Biochemist: The target is a putative Se/S carrier protein-like domain-containing protein from Helicobacter.

Target sequence: MAKPNIEGYVLVYTTSSAFESESILQNLGIPIKLVPTPREFSSDCGIAIWFQCEDETVIKDTLDSANIEYEIAKK

Starting nanobody, numbered sequentially: EVQLVESGGGVVQPGGSLRLSCAASGFTFSDYAMYWYRQAAGIERELIASITTDGTAYYADSVKGRFTISRDNSENTMYLQMNSLRAEDTGLYYCVKSKQWRGGSSREPYVWGQGTLVTVSS

Folding the sequences together gives this model.
């Protein structure tokens, strides 16, 4: 059964990293959105990157390769 | 019909090299990012390299410095140059087409090739 409510957030430490991450992920065709950081998660940056969990592996590998510091938060 | 056909796999000694190819058809190749995945027996598939439409490449730490992804949009072909091969690189190597990026409209599934087998053994 599909789990359409299983989603995650990339939390970054700077606004610059949020926009860089968005650009790279979009250029790789990965469905993401910039969103305000959910209140239950702490972040130095008020912007997070929403993603569906089926894309988590490609997101993490991509951001690691780009040397972007991030954390994954899931609900 | 989207088709991805991998080739170039084979048996090679540790330290050797192989070049994989992925021939694509049935879609506008130049509009899509492309990926290489691999799968060893009993292990989940691993994303090892990806390439954007304009040729920017990203790699998993496990292959960085040893593997090079590239594409030739005029030939509808993606490549993976694998150098300094290790036993741990043994597995099925899959070419994968990204989803089409359309802001909020619809999203295609990822499309996978059949895989080409790479065996690294002494």
């Amino acid at each position: 059964m599909a789990k359409p409510n299983i989603e995650g957030y990339v939390l970054v430490y700077t606004t610059s990293s949020a926009f860089e991450s968005e650009s790279i992920l979009q250029n790789l065709g990965i469905p993401i959105k910039l969103v305000p950081t959910p209140r239950e998660f702490s972040s130095d940056c008020g912007i997070a990157i929403w993603f569906q969990c089926e894309d988590e592996t490609v997101i993490k590998d991509t951001l690691d390769s780009a040397n972007i510091e991030y954390e994954i938060a899931k609900k | 019909e989207v088709q991805l056909v991998e080739s170039g796999g084979g048996v090679v000694q540790p330290g050797g090299s192989l070049r994989l190819s992925c021939a694509a058809s049935g879609f506008t190749f130049s509009d899509y990012a492309m990926y290489w995945y691999r799968q060893a027996a009993g292990i989940e598939r691993e994303l090892i390299a990806s390439i954007t439409t304009d040729g920017t490449a990203y790699y998993a730490d496990s292959v960085k410095g040893r593997f090079t992804i590239s594409r030739d949009n005029s030939e509808n072909t993606m490549y993976l140059q694998m150098n300094s091969l290790r036993a741990e690189d043994t597995g099925l190597y899959y070419c994968v087409k990204s989803k089409q990026w359309r802001g909020g409209s619809s999203r295609e599934p990822y499309v996978w090739g059949q895989g080409t087998l790479v065996t690294v053994s002494s």

Structural biologist: All structures and binding changes here are computed predictions, with nothing measured at the bench.

Biochemist: What does A33M do to the nanobody?

Structural biologist: A33, in CDR1, rests against the target's L28. Methionine brings a large predicted loss, and the complex has no reliable pose. There is probably too little room for the longer side chain.

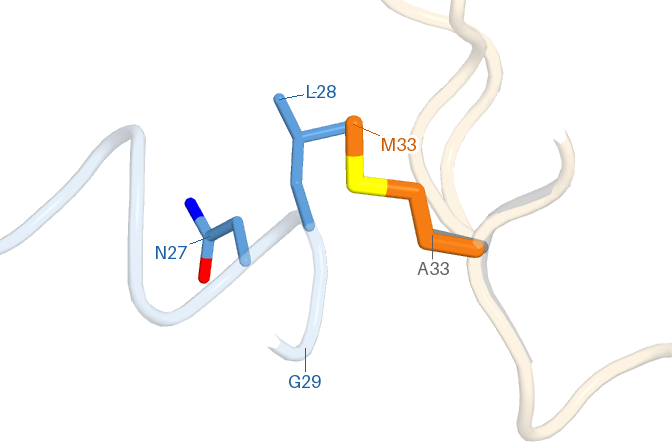
A33M is overlaid on the parent's pose near target N27, L28 and G29, with the old side chain gray, the new one orange and target residues blue. In every panel, a dashed line is a polar contact in that particular model; the discussion ignores those that don't recur across predictions.

Biochemist: What about T53N, K99A and R102P together?

Structural biologist: T53 in CDR2 grazes target N27. In CDR3, K99 lies against target P31 and forms salt bridges with E54 and D55, while R102 has no lasting contact. The variant comes out ahead in the prediction and becomes the parent sequence.

A99 only brushes target D55, and N53 and P102 make no consistent contact. The pose shifts: binder R45 gains a salt bridge to target D61, binder L47 a backbone hydrogen bond to target S65, and binder Y58 packing against target N27. Binder A33 and Y58 lose their packing on target L28. The new seating may explain the gain, but no single mutation can take credit.

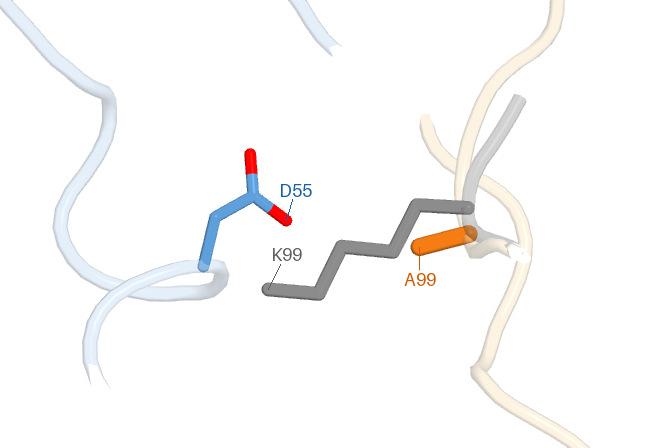
K99A is shown near target D55, with the old binder laid onto the new pose.

Biochemist: And Y58N with R107K and Y110F?

Structural biologist: Y58 in CDR2 lies against target I24 and N27. In CDR3, R107 hydrogen-bonds to target Q52 and forms a salt bridge with D55, while Y110 hydrogen-bonds to that same aspartate and packs against it and target V58. This variant is predicted to bind much more weakly, with no dependable pose. Disturbing both partners of D55 could be costly, though the three effects are entangled.

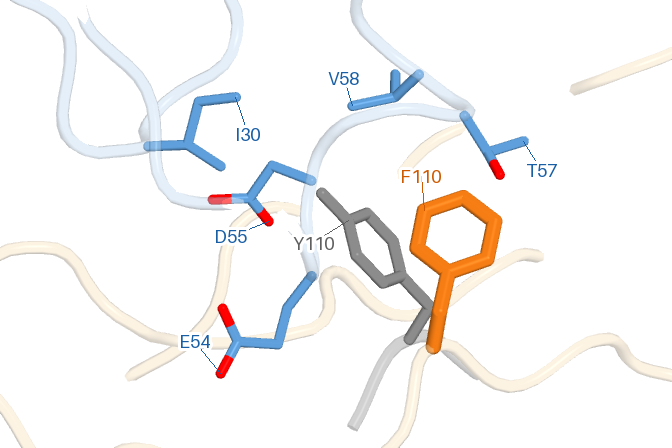
Y110F is shown with target I30, E54, D55, T57 and V58.

Biochemist: How does Y110E fare on the same parent sequence?

Structural biologist: It replaces the tyrosine that engages target D55 and V58, and gives a poorer predicted binder. Glutamate only skims V58. It lacks the ring and normally cannot donate a hydrogen bond to aspartate, which probably accounts for the loss.

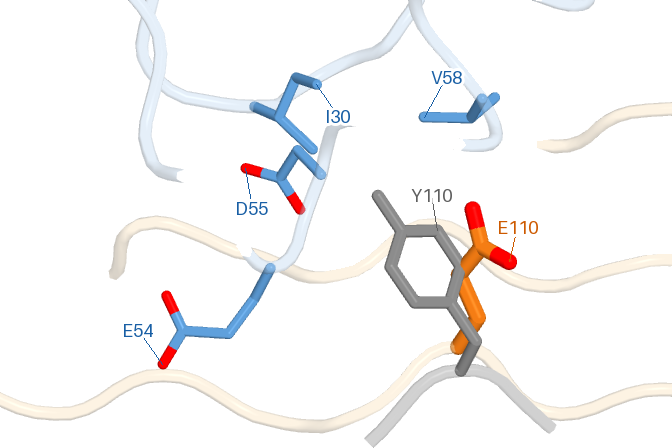
Y110E is shown with target I30, E54, D55 and V58.

Biochemist: Back in CDR1, what happens with A33L?

Structural biologist: In this parent sequence, A33 lightly touches target N27, L28 and G29. Leucine falls far behind in the prediction and yields no convincing pose. Together with methionine, it suggests that this position needs a small residue, even beside a hydrophobic target side chain.

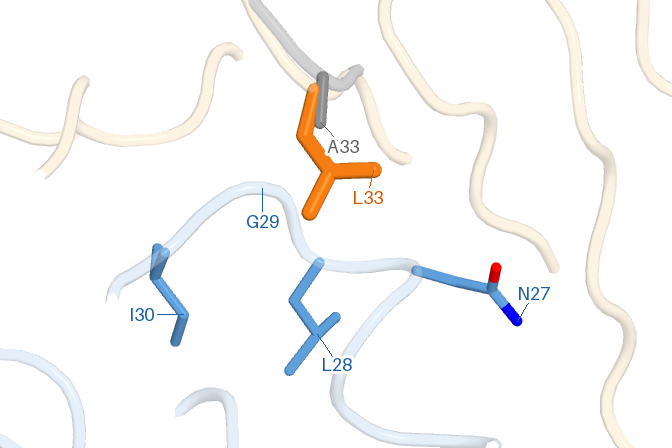
A33L is overlaid on the parent's pose near target N27, L28, G29 and I30.

Biochemist: What does Y110F do alone?

Structural biologist: Y110 hydrogen-bonds to target D55 and lies against D55 and V58. Phenylalanine is predicted to weaken binding greatly, leaving the pose uncertain. Only the hydroxyl is removed, so its bond to the carboxylate looks important. This mutation could by itself account for the earlier triple variant's loss, although that does not clear the other two.

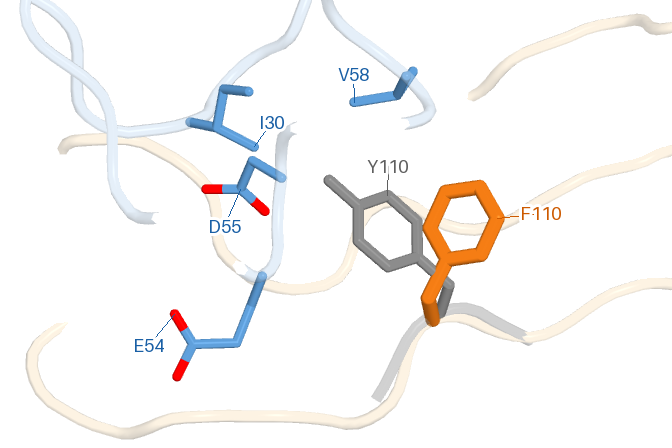
Y110F is overlaid on the parent's pose near target I30, E54, D55 and V58.

Biochemist: How about combining T56R, Q100G and Y110K?

Structural biologist: T56 in CDR2 brushes target N27, Q100 in CDR3 rests on target P31, and Y110 holds target D55 and V58. The predicted loss is large, and no trustworthy pose emerges. Losing the tyrosine is a plausible cause, but the other mutations may contribute.

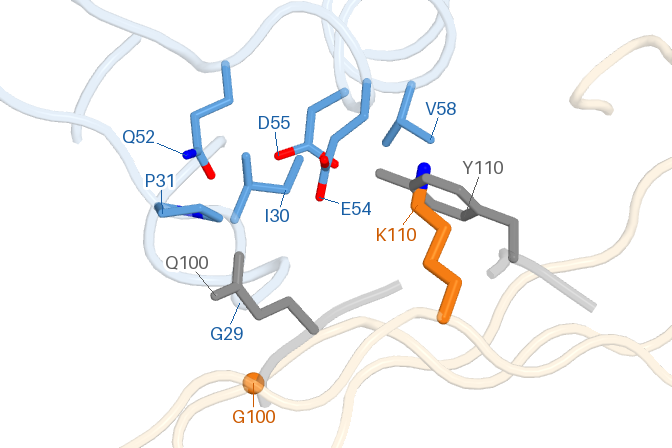
Y110K and Q100G are shown with target G29, I30, P31, Q52, E54, D55 and V58.

Biochemist: And Y35F, S50R and Y58F?

Structural biologist: Y35 in CDR1 hydrogen-bonds to the backbone of target L28 and packs against L28 and V58. In CDR2, S50 grazes target N27, and Y58 lies on target I24 and N27. The variant is a much poorer predicted binder, without a settled pose. The missing Y35 hydroxyl or crowding by arginine could be responsible, but this combination cannot separate them.

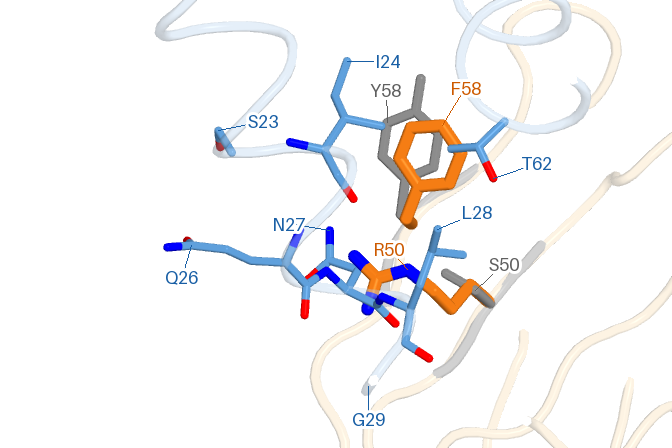
Y58F and S50R are overlaid on the parent's pose near target residues including I24, N27 and L28.

Biochemist: What comes of I51V, Y58A and S98D?

Structural biologist: I51 in CDR2 has no regular target contact, Y58 meets target I24 and N27, and S98 in CDR3 skims target L28 and G29. This comes out far behind in the prediction, with no reliable pose. Alanine may leave a gap, and aspartate may put a charge where nothing balances it, though neither effect is isolated.

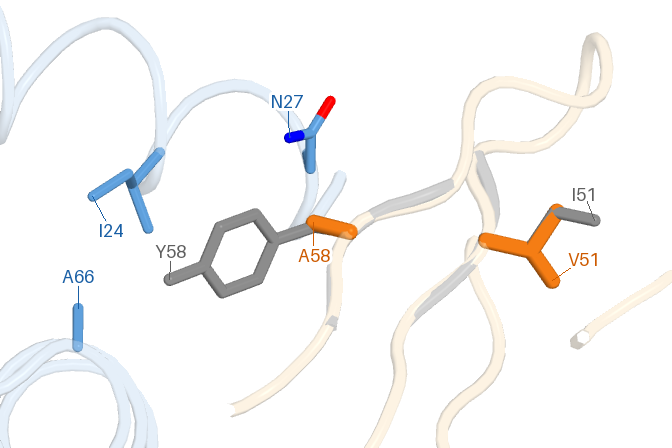
Y58A and I51V are overlaid on the parent's pose near target I24, N27 and A66.

Biochemist: What about the single mutation Y58P?

Structural biologist: The tyrosine packs against target I24 and N27, and replacing it with proline is predicted to weaken binding sharply. P58 still meets N27 but loses I24. It probably lacks the reach, and its constrained backbone may also distort this end of CDR2.

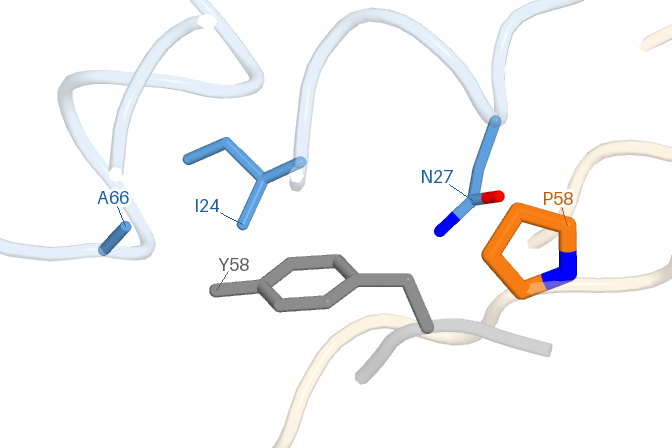
Y58P is shown with target I24, N27 and A66.

Biochemist: And N53T, which restores the starting residue?

Structural biologist: Binder N53 has no persistent contact with the target. The reversion is a predicted gain, so it becomes the parent sequence, retaining K99A and R102P. T53 has no persistent contact either, so the contacts do not explain the improvement.

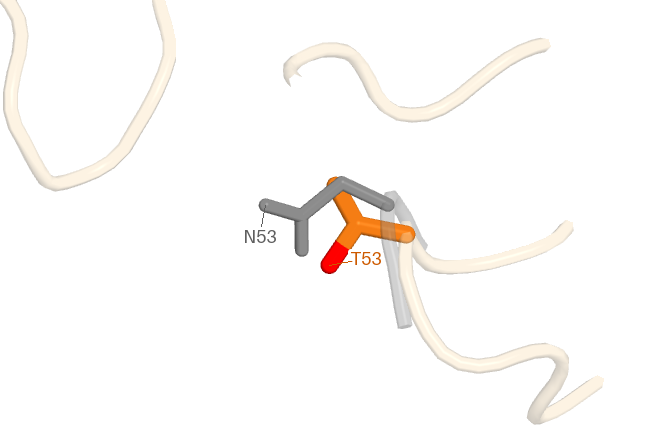
N53T is shown with no target residue close enough to draw.

Biochemist: What does R107K do by itself?

Structural biologist: R107 hydrogen-bonds to target Q52, lies against E54 and forms a salt bridge with D55. The lysine variant is predicted to bind far more weakly. K107 keeps the Q52 bond and E54 packing, but its salt bridge moves to E54.

Elsewhere, binder L47 loses its contacts with target D61 and S65, and binder T52 its packing on target N27. Binder S50 gains a hydrogen bond to the backbone of target N27, and binder Y110 gains packing on target D55. Positive charge alone seems insufficient: arginine's broad guanidinium group may bridge Q52 and D55 in a way that positions the whole binder.

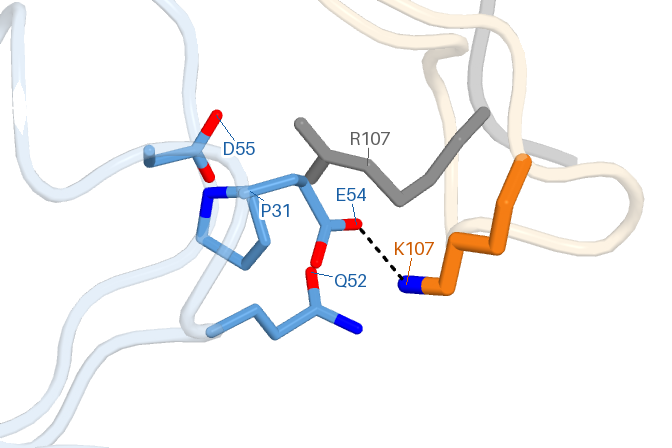
R107K is shown with target P31, Q52, E54 and D55.

Biochemist: How does Q100Y compare with the parent sequence?

Structural biologist: Q100 rests on P31, in a target loop. Tyrosine comes out behind in the prediction and makes no stable target contact. Aromatic rings often stack well on proline, but the geometry here apparently does not allow it.

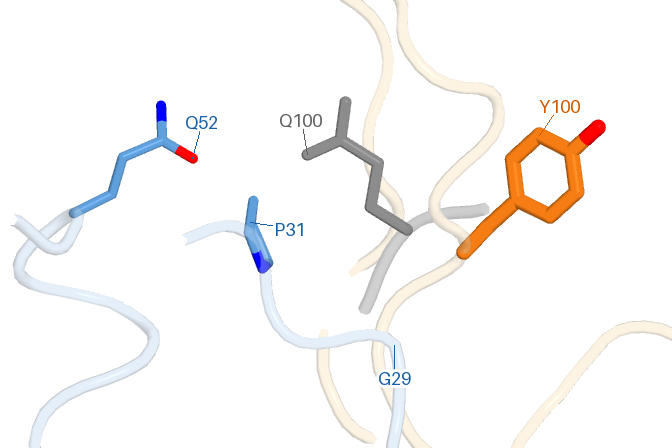
Q100Y is shown with target G29, P31 and Q52.

Biochemist: And Y110R?

Structural biologist: Here Y110 hydrogen-bonds to target D55 and packs against V58. Arginine produces a large predicted loss and no credible pose. Although it could pair with aspartate in principle, all the substitutions here suggest that the site favors tyrosine's ring and precisely placed hydroxyl.

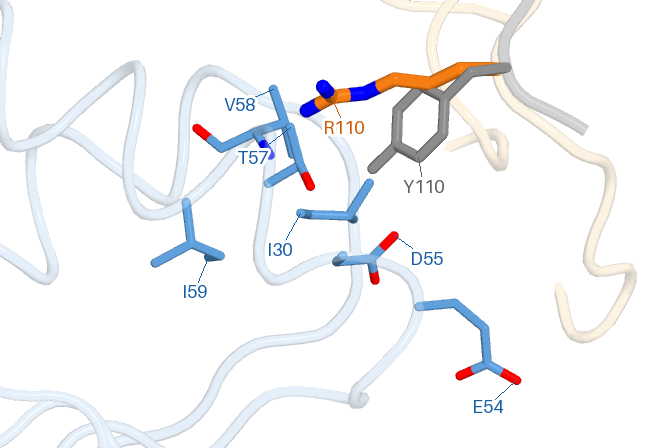
Y110R is overlaid on the parent's pose near target residues including E54, D55 and V58.

Biochemist: What happens with Q100S?

Structural biologist: This replaces the glutamine lying on target P31, and is predicted to weaken binding. Serine only grazes target G29, I30 and P31, and the backbone-to-backbone hydrogen bond between binder D61 and target S65 disappears. Glutamine may offer a reach that serine lacks and a flexibility that tyrosine lacks.

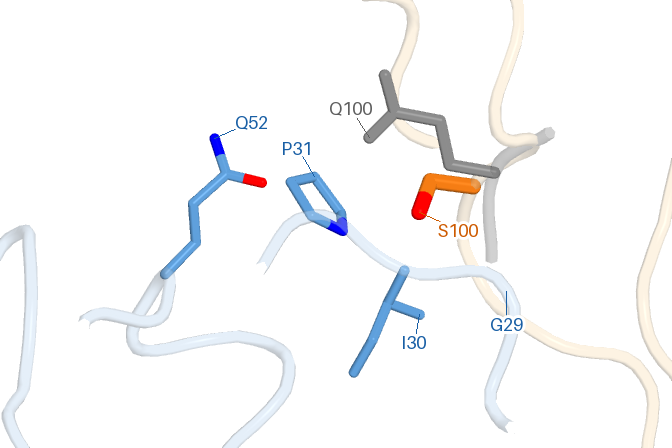
Q100S is shown with target G29, I30, P31 and Q52.

Biochemist: What about Y35S?

Structural biologist: Y35 bonds to the backbone of target L28 and packs against L28 and V58, both in helices. Serine makes a far poorer predicted binder, with no well-defined pose. It retains a hydroxyl but is probably too short to reach that backbone or cover the hydrophobic pair.

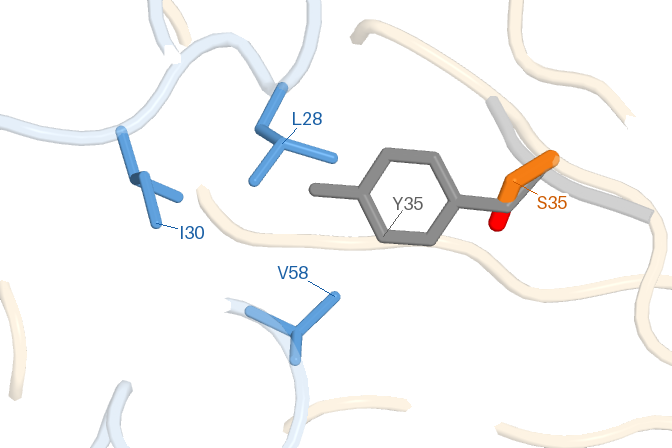
Y35S is overlaid on the parent's pose near target L28, I30 and V58.

Biochemist: And A99G?

Structural biologist: A99 makes only glancing contact with target I30 and D55. Glycine is a predicted loss. It has no consistent target contact, and binder D61 again loses its backbone bond to target S65. Removing the methyl group may loosen CDR3 enough to affect how the binder sits.

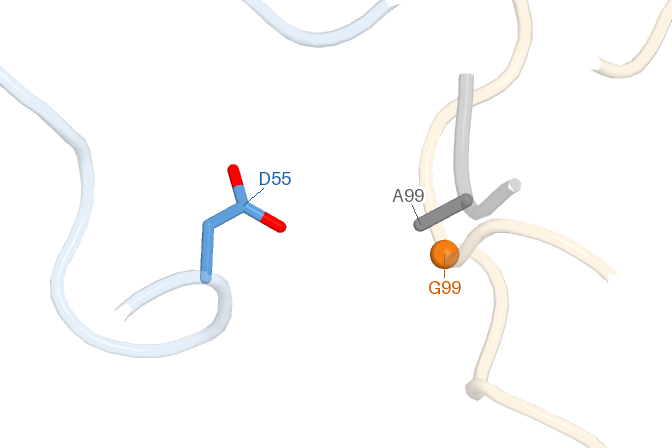
A99G is shown with target D55.

Biochemist: What does Y58K do?

Structural biologist: Y58 lies against I24 and N27 on a target helix. The lysine variant is predicted to bind more tightly and becomes the parent sequence. K58 keeps both contacts and adds a hydrogen bond to target S23. Target N27 also gains two hydrogen bonds with binder S50, one through the serine's backbone, and another with the backbone of binder T56. Lysine's hydrocarbon stem probably stands in for the ring, while its slimmer shape may let CDR2 settle around N27.

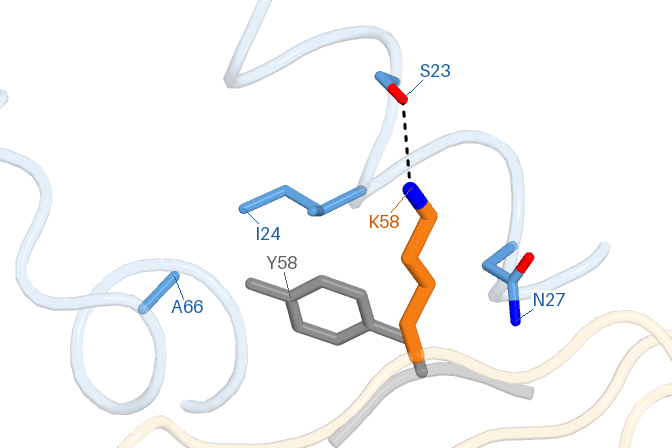
Y58K is shown with target S23, I24, N27 and A66.

Biochemist: And T56R on that parent sequence?

Structural biologist: T56 hydrogen-bonds through its backbone to target N27. Arginine comes out far behind in the prediction and has no lasting target contact. Even a backbone bond can depend on the side chain, perhaps here because threonine supports the local loop shape.

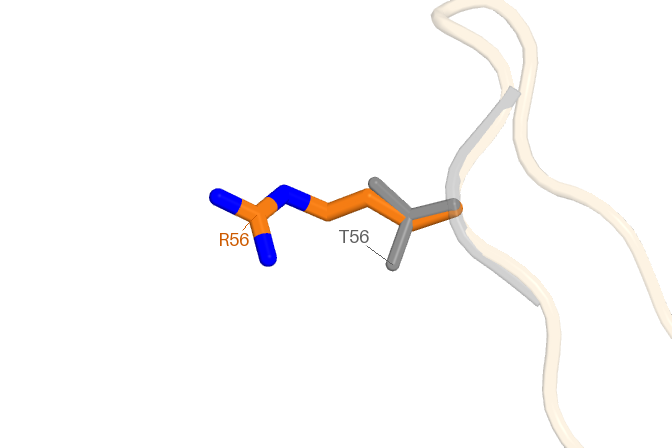
T56R is shown with the old binder laid onto the new pose and no target residue close enough to draw.

Biochemist: Which variant is best overall?

Structural biologist: The one carrying Y58K, K99A and R102P. It is a far better predicted binder than the starting nanobody, and its interface is modelled with confidence.

Its sequence is: EVQLVESGGGVVQPGGSLRLSCAASGFTFSDYAMYWYRQAAGIERELIASITTDGTAKYADSVKGRFTISRDNSENTMYLQMNSLRAEDTGLYYCVKSAQWPGGSSREPYVWGQGTLVTVSS

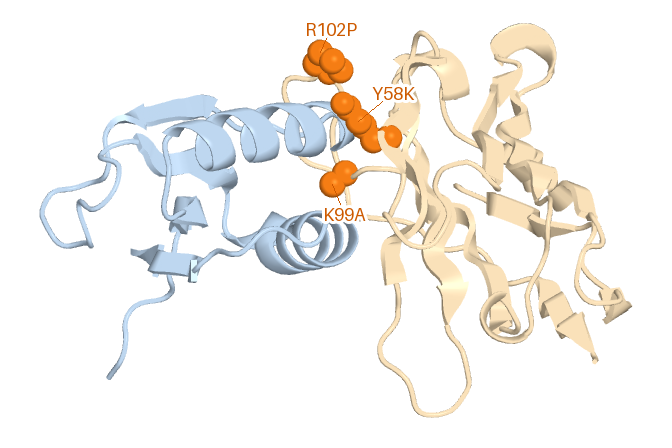
The final complex is shown with the target pale blue, the binder pale orange and the side chains that differ from the start as orange spheres.

Biochemist: So what does this target want from a binder?

Structural biologist: The predictions favor tyrosines at binder positions 35 and 110. Both pack against target V58 and supply a hydrogen bond, to the target's L28 backbone and D55 respectively. They also favor arginine at 107, spanning target Q52 and D55, and glutamine at 100, against target P31.

In CDR2, they favor lysine at 58, long enough to pack on target I24 and bond to S23, with binder S50, T52 and T56 gathered around target N27. The framework contributes too, although no variant tests it directly: binder Y37, R45 and L47 meet target D61, while binder L47, A60 and D61 engage the target stretch from S65 to N67.

Alanine is preferred at binder positions 33 and 99, and threonine over asparagine at 53. The predictions argue against bulk at 33, arginine at 56, proline at 58 and glycine at 99. They also warn against seemingly conservative mutations such as Y110F and R107K, which keep a ring or a charge but give up a specific bond to target D55.